User: The target is a Flavobacteriaceae protein annotated as DNA topoisomerase IV, possibly just one domain of it, and the binder is a nanobody.

Target sequence: MKKIILLFCAFAMASCYEAKHDCTDFKTGKFVSEVTINGVKKSTTSIRTDALVIETYEGKTDTATIRWVNDCEYILQKLHPKNMAEKQAISIRILTTLEKKYTFEFGIVGSDARQKGTATQIN

Starting nanobody: EVQLVESGGGLVQPGRSLTLSCAASGFTVGNKVMGWYRQAPGKQRELVAAIDGGVQNDADSVKGRFTISRDNAKNSIYLQMNSLRPEDTALYYCAAEEVDGDWRQYWGQGTQVTVSS

Modelled complex:
Amino acid sequence: MKKIILLFCAFAMASCYEAKHDCTDFKTGKFVSEVTINGVKKSTTSIRTDALVIETYEGKTDTATIRWVNDCEYILQKLHPKNMAEKQAISIRILTTLEKKYTFEFGIVGSDARQKGTATQIN
Amino acid sequence: EVQLVESGGGLVQPGRSLTLSCAASGFTVGNKVMGWYRQAPGKQRELVAAIDGGVQNDADSVKGRFTISRDNAKNSIYLQMNSLRPEDTALYYCAAEEVDGDWRQYWGQGTQVTVSS
């Protein structure tokens, strides 16, 4: 009988225990992303369209294709890679969402090495 | 008002070439990221080619066959389509990926390309 009671509580508790995870709200828009690498915060602003991510930093534009592999995971590929490292595709997985923010992990496709960051949708 | 108008679509035989045009008004194409997309019946719209500044990229599905270009004097972009195949049959759209820092894409109405014997 505990299993039946847990099933009912699991439905209600799924609404209470887990943060809302609606990654589809972040398919397009304007974003500020922050990551910390070797103790240094890096912040970039980007525009995300149906198939492109356009970053502008200090007057320079850097563009990548974006492809969603599911609602919460996307792959970035630079349009103009400057070196062999930038030719590598980057996988991003959204981990949590709250209002206009999400946390994510990212790394080179096929690598076990992952780093984390946050993104805020600003319009 | 931002507007994009595609033209140049039509019926062509496999192996032939076709050039699509997209005339822009309400903004200057010159330094904007622009793209060509296509949508075949029953499929999702897919990016075919993009241009960022003077640098071009084409999608893997058309790699080596399609070339995007820009003519700032005419405020237009183009898609040169070579070695056309029946699977290239689709409605082709021009898109402005960013205008005035706004994330919203602007789309043309599309031009139909049909590749058939």

Where do they meet?

Reply: The site spans several strands and loops of the target. It offers hydrophobic side chains, including Ile47, Leu52, Ile54 and Leu79, among polar ones such as Thr49, Thr63 and His80. All structures here are predicted, and the outcomes are computed from them rather than measured. Numbering is sequential along each chain and follows no antibody scheme.

At the start, the binder's framework residues Tyr37 and Leu47 rest on target Ala51, and Val33 of CDR1 meets target Ile54. CDR2 reaches target Thr63, Leu79 and His80, while CDR3 lies over target Gly29, Thr49 and their neighbours. Each round is compared with the baseline, meaning the best design so far.

User: What does V99T do in CDR3?

Reply: V99T is expected to help, and it joins the baseline. Binder Val99 has no consistent partner, whereas Thr99 sits against target Ile47 and Ile54. Nearby, binder Glu97 trades target Thr49 and Leu52 for Ile54, and binder Trp103 trades target Thr28 for Thr49. Threonine is about the size of valine, so the benefit may come from the loop settling differently.

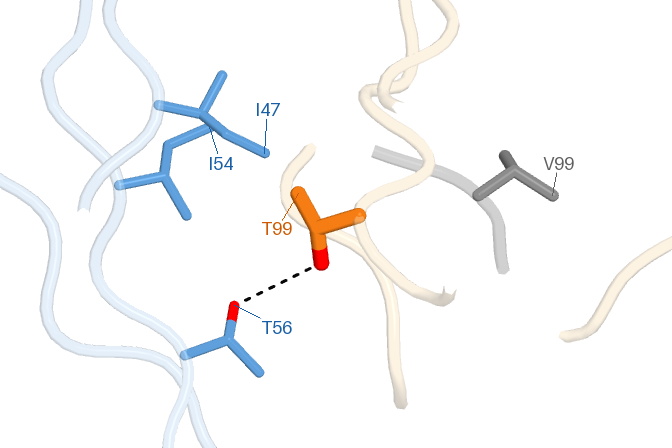
V99T with the old binder overlaid on the new pose, showing the old side chain in gray, the new one in orange, and target Ile47, Ile54 and Thr56 in blue. In every panel, a dashed line is a polar contact in that particular model; only those that persist from model to model count as bonds in the text.

User: And Q105L, further along that loop?

Reply: Q105L is predicted to destabilize the complex greatly. Binder Gln105 only grazes target Thr49, yet the leucine variant has no reliable placement. So light a contact does not explain the loss.

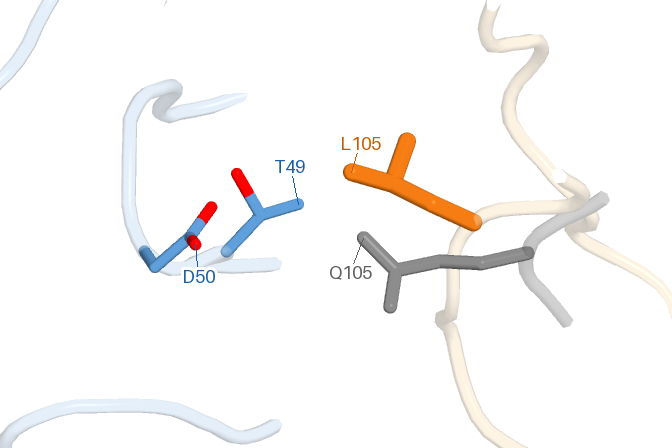
Q105L overlaid on the earlier pose, near target Thr49 and Asp50.

User: What about D52S in CDR2?

Reply: D52S is expected to hurt badly. Binder Asp52 lies against target Thr63 and His80, hydrogen bonding to the threonine and, through its backbone, to the histidine. With serine, no dependable pose emerges. Its shorter side chain may fail to reach target Thr63.

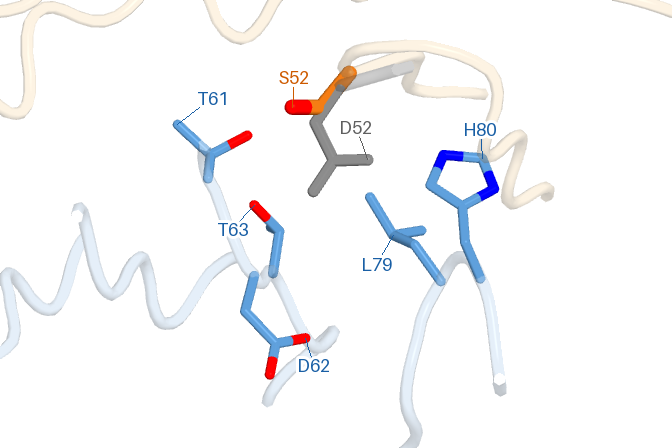
D52S overlaid on the earlier pose, beside target Thr63, Leu79 and His80.

User: How does D52I fare?

Reply: A large destabilization is predicted for D52I, and the binder's position becomes uncertain. Isoleucine branches close to the backbone and has no polar group, so it probably fits poorly where aspartate bonds to target Thr63.

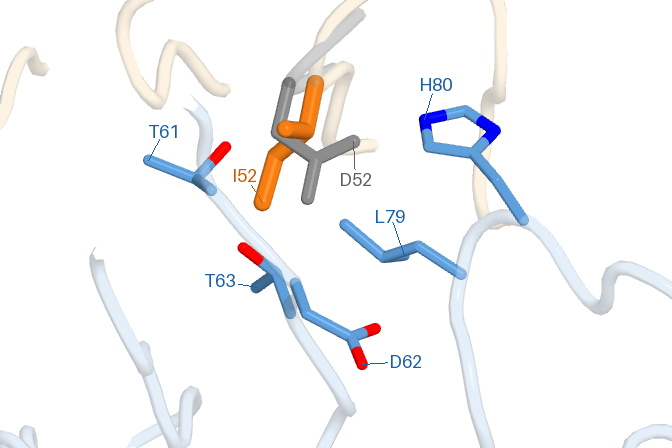
D52I superimposed on the earlier pose, with target Asp62, Thr63 and His80.

User: What happens with W103P in CDR3?

Reply: W103P is expected to hurt severely. Binder Trp103 spreads its rings over target Ile47 and Thr49, while the proline variant cannot be placed with confidence. Proline removes that broad surface and restricts the backbone, and either effect could be responsible.

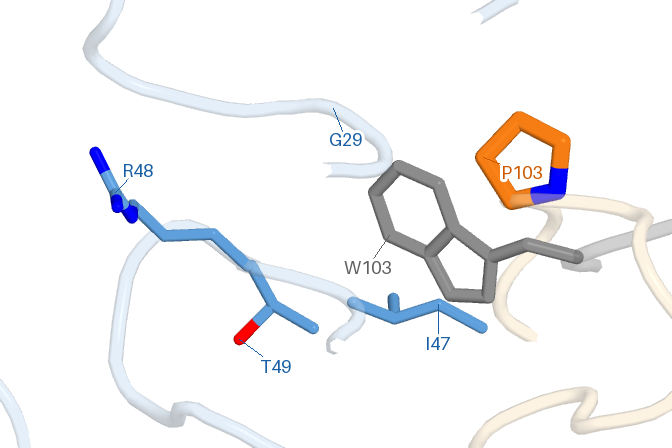
W103P overlaid on the earlier pose, near target Gly29, Ile47 and Thr49.

User: Back in CDR2, what does D52L do?

Reply: D52L is predicted to destabilize the complex sharply, leaving no trustworthy pose. Leucine resembles aspartate in outline but cannot make its side-chain hydrogen bond to target Thr63, which suggests that shape alone is insufficient here.

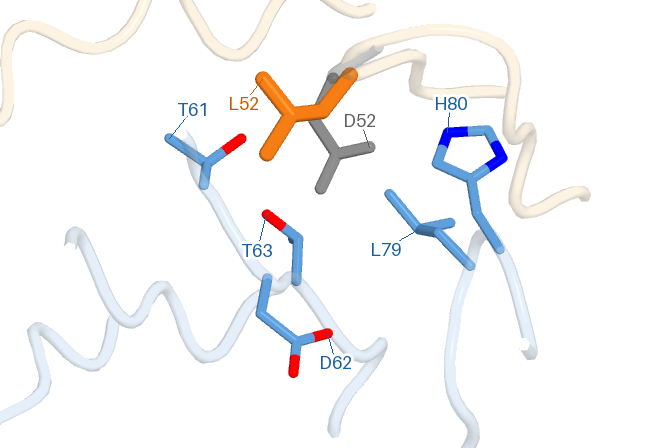
D52L set onto the earlier pose, beside target Thr63, Leu79 and His80.

User: And D52R?

Reply: D52R is expected to hurt greatly. No convincing arrangement replaces the aspartate's contacts with target Thr63 and His80. A positive charge could in principle suit nearby target Asp62, but arginine may be too long, and its side chain donates hydrogen bonds where aspartate accepts them.

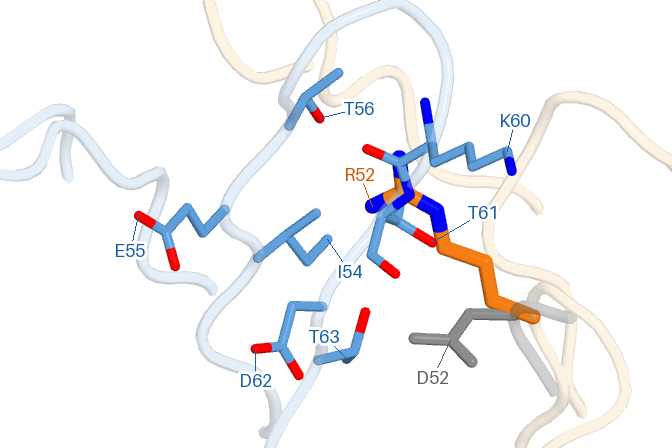
D52R overlaid on the earlier pose, with target Glu55, Lys60, Asp62 and Thr63.

User: What does V55G do in the same loop?

Reply: V55G is predicted to stabilize the complex greatly, and it is carried forward. Binder Val55 leans on target His80 and hydrogen bonds to it through the backbone. Gly55 keeps the bond and gives up the packing. Glycine may permit a turn that other residues find strained, or relieve crowding, although the contacts alone cannot say.

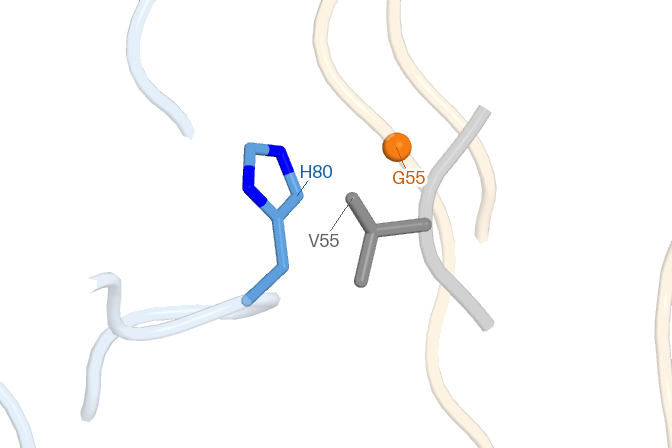
V55G beside target His80.

User: How about T99N?

Reply: T99N is expected to hurt. Binder Thr99 touches target Ile47 and Ile54, but Asn99 retains only Ile47. Binder Gly55 also loses its bond to target His80, although binder Tyr37 gains contact with target Ala51. An amide probably suits these isoleucines less well than threonine, with its methyl group.

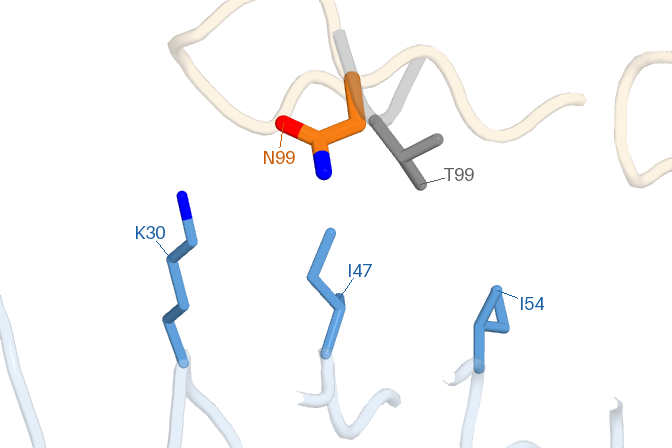
T99N with target Lys30, Ile47 and Ile54.

User: What comes of A50F in CDR2?

Reply: A50F is predicted to destabilize the complex substantially. Binder Ala50 nestles against target Leu52 and Leu79. Phe50 keeps those partners and adds target Thr63 and Thr65, but binder Asp52 loses its packing against target Thr63 and His80. The ring seems to win its contacts at the expense of a more valuable neighbour.

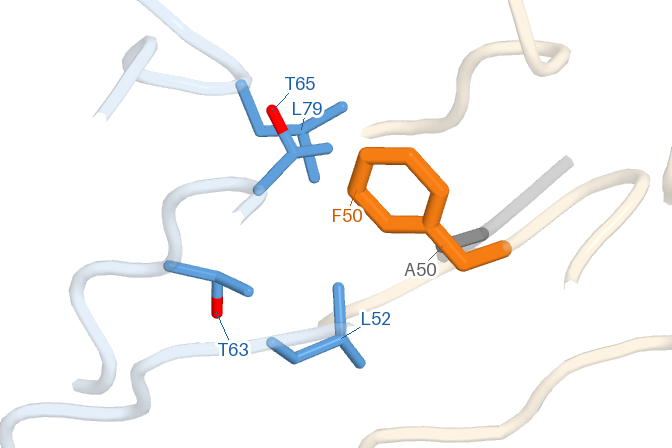
A50F among target Leu52, Thr63, Thr65 and Leu79.

User: And G54L, also in CDR2?

Reply: G54L is expected to hurt. Binder Gly54 skims target His80, and Leu54 manages only glancing contact with target Thr61 and His80. Meanwhile, binder Asp52 stops packing against that histidine. The added bulk apparently disturbs the loop while burying little surface.

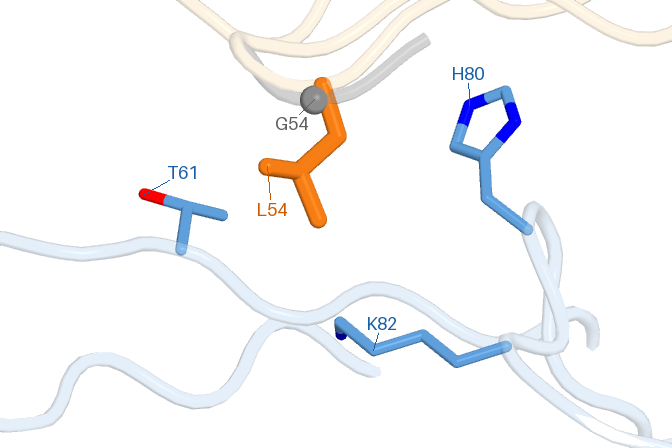
G54L near target Thr61, His80 and Lys82.

User: What does E97I do in CDR3?

Reply: E97I is predicted to stabilize the complex and becomes part of the baseline. Binder Glu97 rests on target Ile54 alone, while Ile97 spans target Thr49, Leu52 and Ile54. In the framework, Tyr37 picks up target Ala51 and Leu47 picks up target Leu52. A nonpolar side chain plausibly suits this greasy patch better than a carboxylate, even though binder Asp52 now sits near the like charge of target Asp62.

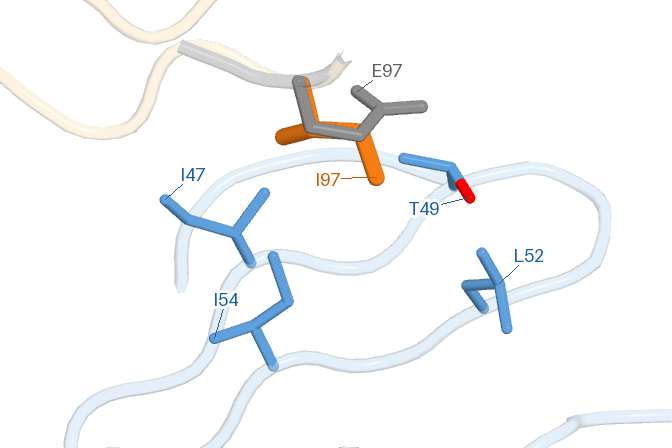
E97I with target Ile47, Thr49, Leu52 and Ile54.

User: How does G55Q compare with that baseline?

Reply: G55Q is expected to hurt badly. In this baseline, binder Gly55 just brushes target Leu79 and His80, and with glutamine the pose is unreliable. That fits a position valued more for its backbone freedom or small size than for direct contact.

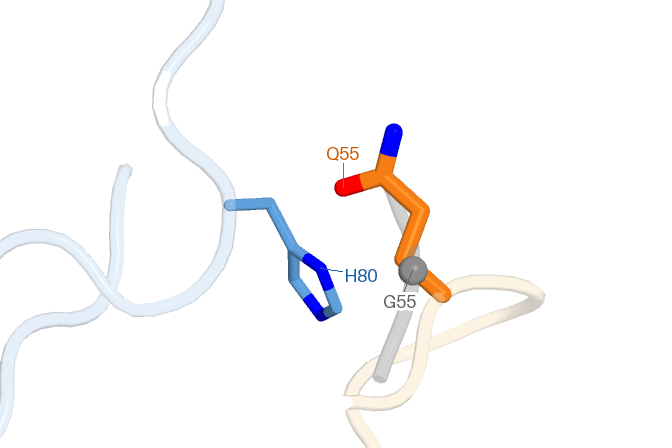
G55Q near target His80.

User: And G55N?

Reply: Strong destabilization is predicted for G55N. Binder Asn55 presses against target His80, which glycine only skims, but binder Asp52 loses both its hydrogen bond and its packing with that histidine. The new side chain may displace the aspartate, and easing the charge clash with target Asp62 does not appear to compensate.

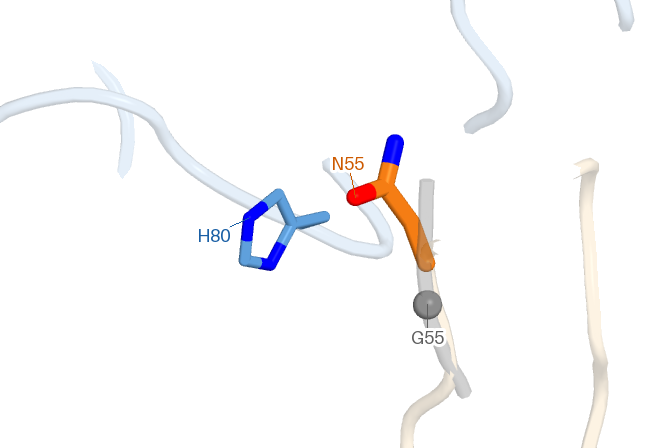
G55N beside target His80.

User: What does D52S do on the current baseline?

Reply: D52S is again expected to hurt, though by less than in its earlier round. Binder Asp52 now hydrogen bonds to target Thr63 and His80 and lies against both, as well as target Leu79. Ser52 keeps only the histidine bond, and binder Asn57 loses its bond to the backbone of target Leu79. Aspartate's network seems worth the nearby negative charge.

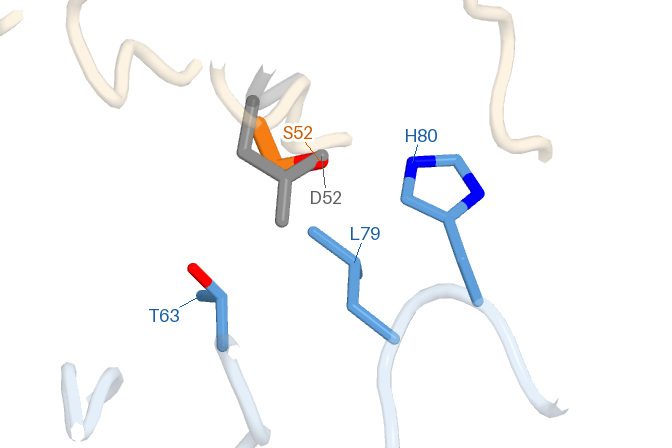
D52S with target Thr63, Leu79 and His80.

User: What about W103Y?

Reply: W103Y is predicted to destabilize the complex greatly. Binder Trp103 covers target Gly29, Lys30, Ile47 and Thr49, whereas Tyr103 reaches only Ile47 and Thr49. Both are aromatic, so the breadth of tryptophan's fused rings is probably what matters.

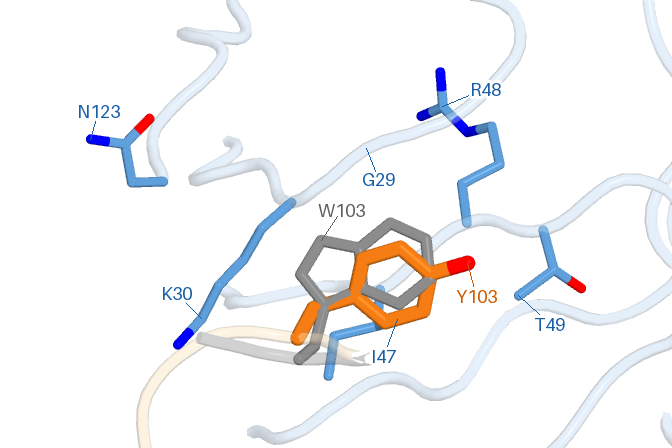
W103Y among target Gly29, Lys30, Ile47 and Thr49.

User: How does G55S fare?

Reply: G55S is expected to hurt severely. Glycine's light touch on target Leu79 and His80 gives way to an uncertain pose. Valine, glutamine, asparagine and even small serine all fall far short of glycine, suggesting that this turn is best without a side chain.

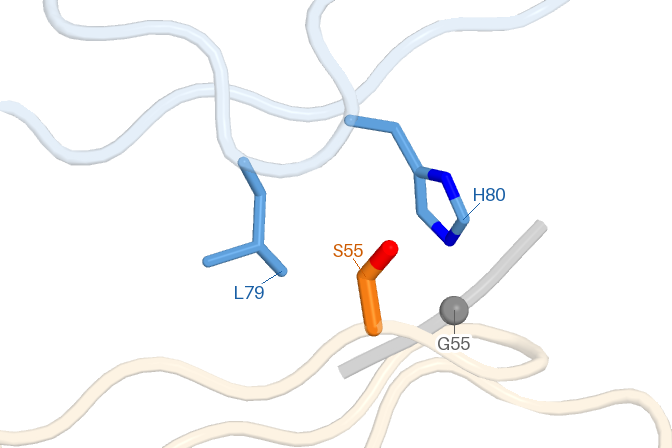
G55S near target Leu79 and His80.

User: What does N57Y do in CDR2?

Reply: N57Y is predicted to leave stability about unchanged, so the baseline keeps asparagine. Binder Asn57 touches target Leu79 and bonds to its backbone. Tyr57 drops that bond but lies against target Thr65 and Leu79. Binder Ala50 loses target Leu52 and Leu79, while binder Asp52 is no longer close to target Asp62. The gains and losses may simply cancel.

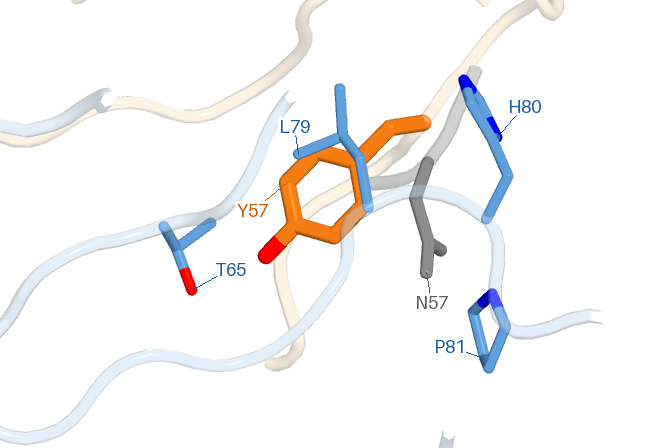
N57Y with target Thr65, Leu79, His80 and Pro81.

User: And A50I?

Reply: A50I is expected to hurt. Binder Ile50 meets target Leu52 and Leu79 just as alanine does, but binder Leu47 loses target Leu52, and binder Asp52 no longer packs against target Thr63. As with phenylalanine, extra volume seems to push neighbours off their partners.

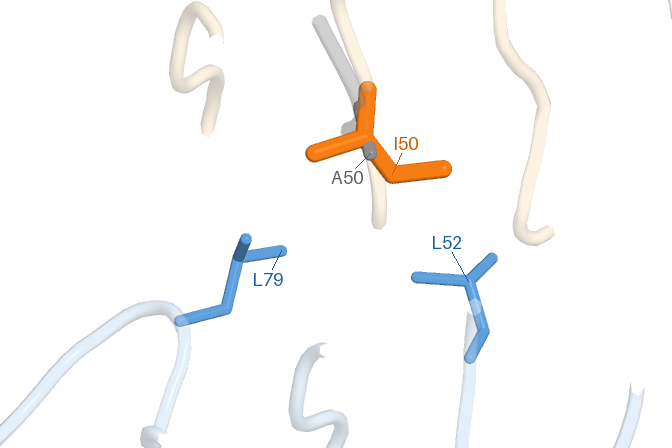
A50I beside target Leu52 and Leu79.

User: Which design is best overall?

Reply: It is V55G/E97I/V99T, whose complex is predicted to be far more stable than the starting one, with a confidently modelled interface.

Its sequence: EVQLVESGGGLVQPGRSLTLSCAASGFTVGNKVMGWYRQAPGKQRELVAAIDGGGQNDADSVKGRFTISRDNAKNSIYLQMNSLRPEDTALYYCAAIETDGDWRQYWGQGTQVTVSS

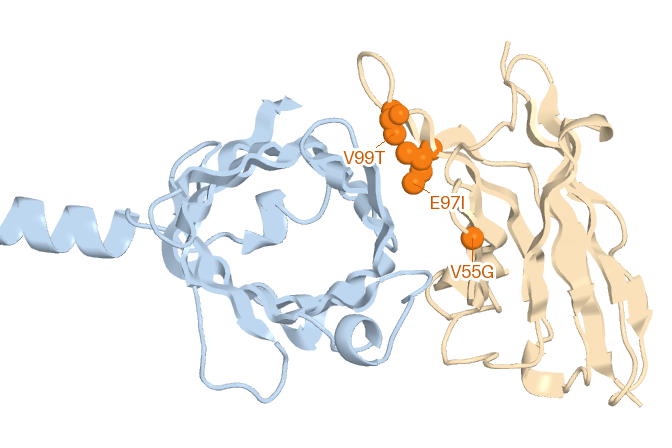
The whole final complex, with the target pale blue, the binder pale orange and the side chains changed by V55G/E97I/V99T as orange spheres.

User: So what does this target want from a binder?

Reply: The predictions favor a CDR3 that covers the patch around target Ile47, Thr49, Leu52 and Ile54. That means hydrophobic Ile97, compact Thr99 and broad Trp103 on the binder, with the tryptophan extending to target Gly29 and Lys30. Binder Gln105 is also preferred to leucine, for unclear reasons.

In CDR2, they favor Asp52 for hydrogen bonding to target Thr63 and His80, with small residues around it: the binder's Ala50, Gly54 and Gly55. Binder position 57 accepts either asparagine or tyrosine against target Leu79.

They argue against replacing binder Asp52, shrinking Trp103, adding bulk at positions 50 or 54, or placing a side chain at 55. On this site, a larger residue can touch more of the target and still lower predicted stability, probably because its neighbours lose their hold.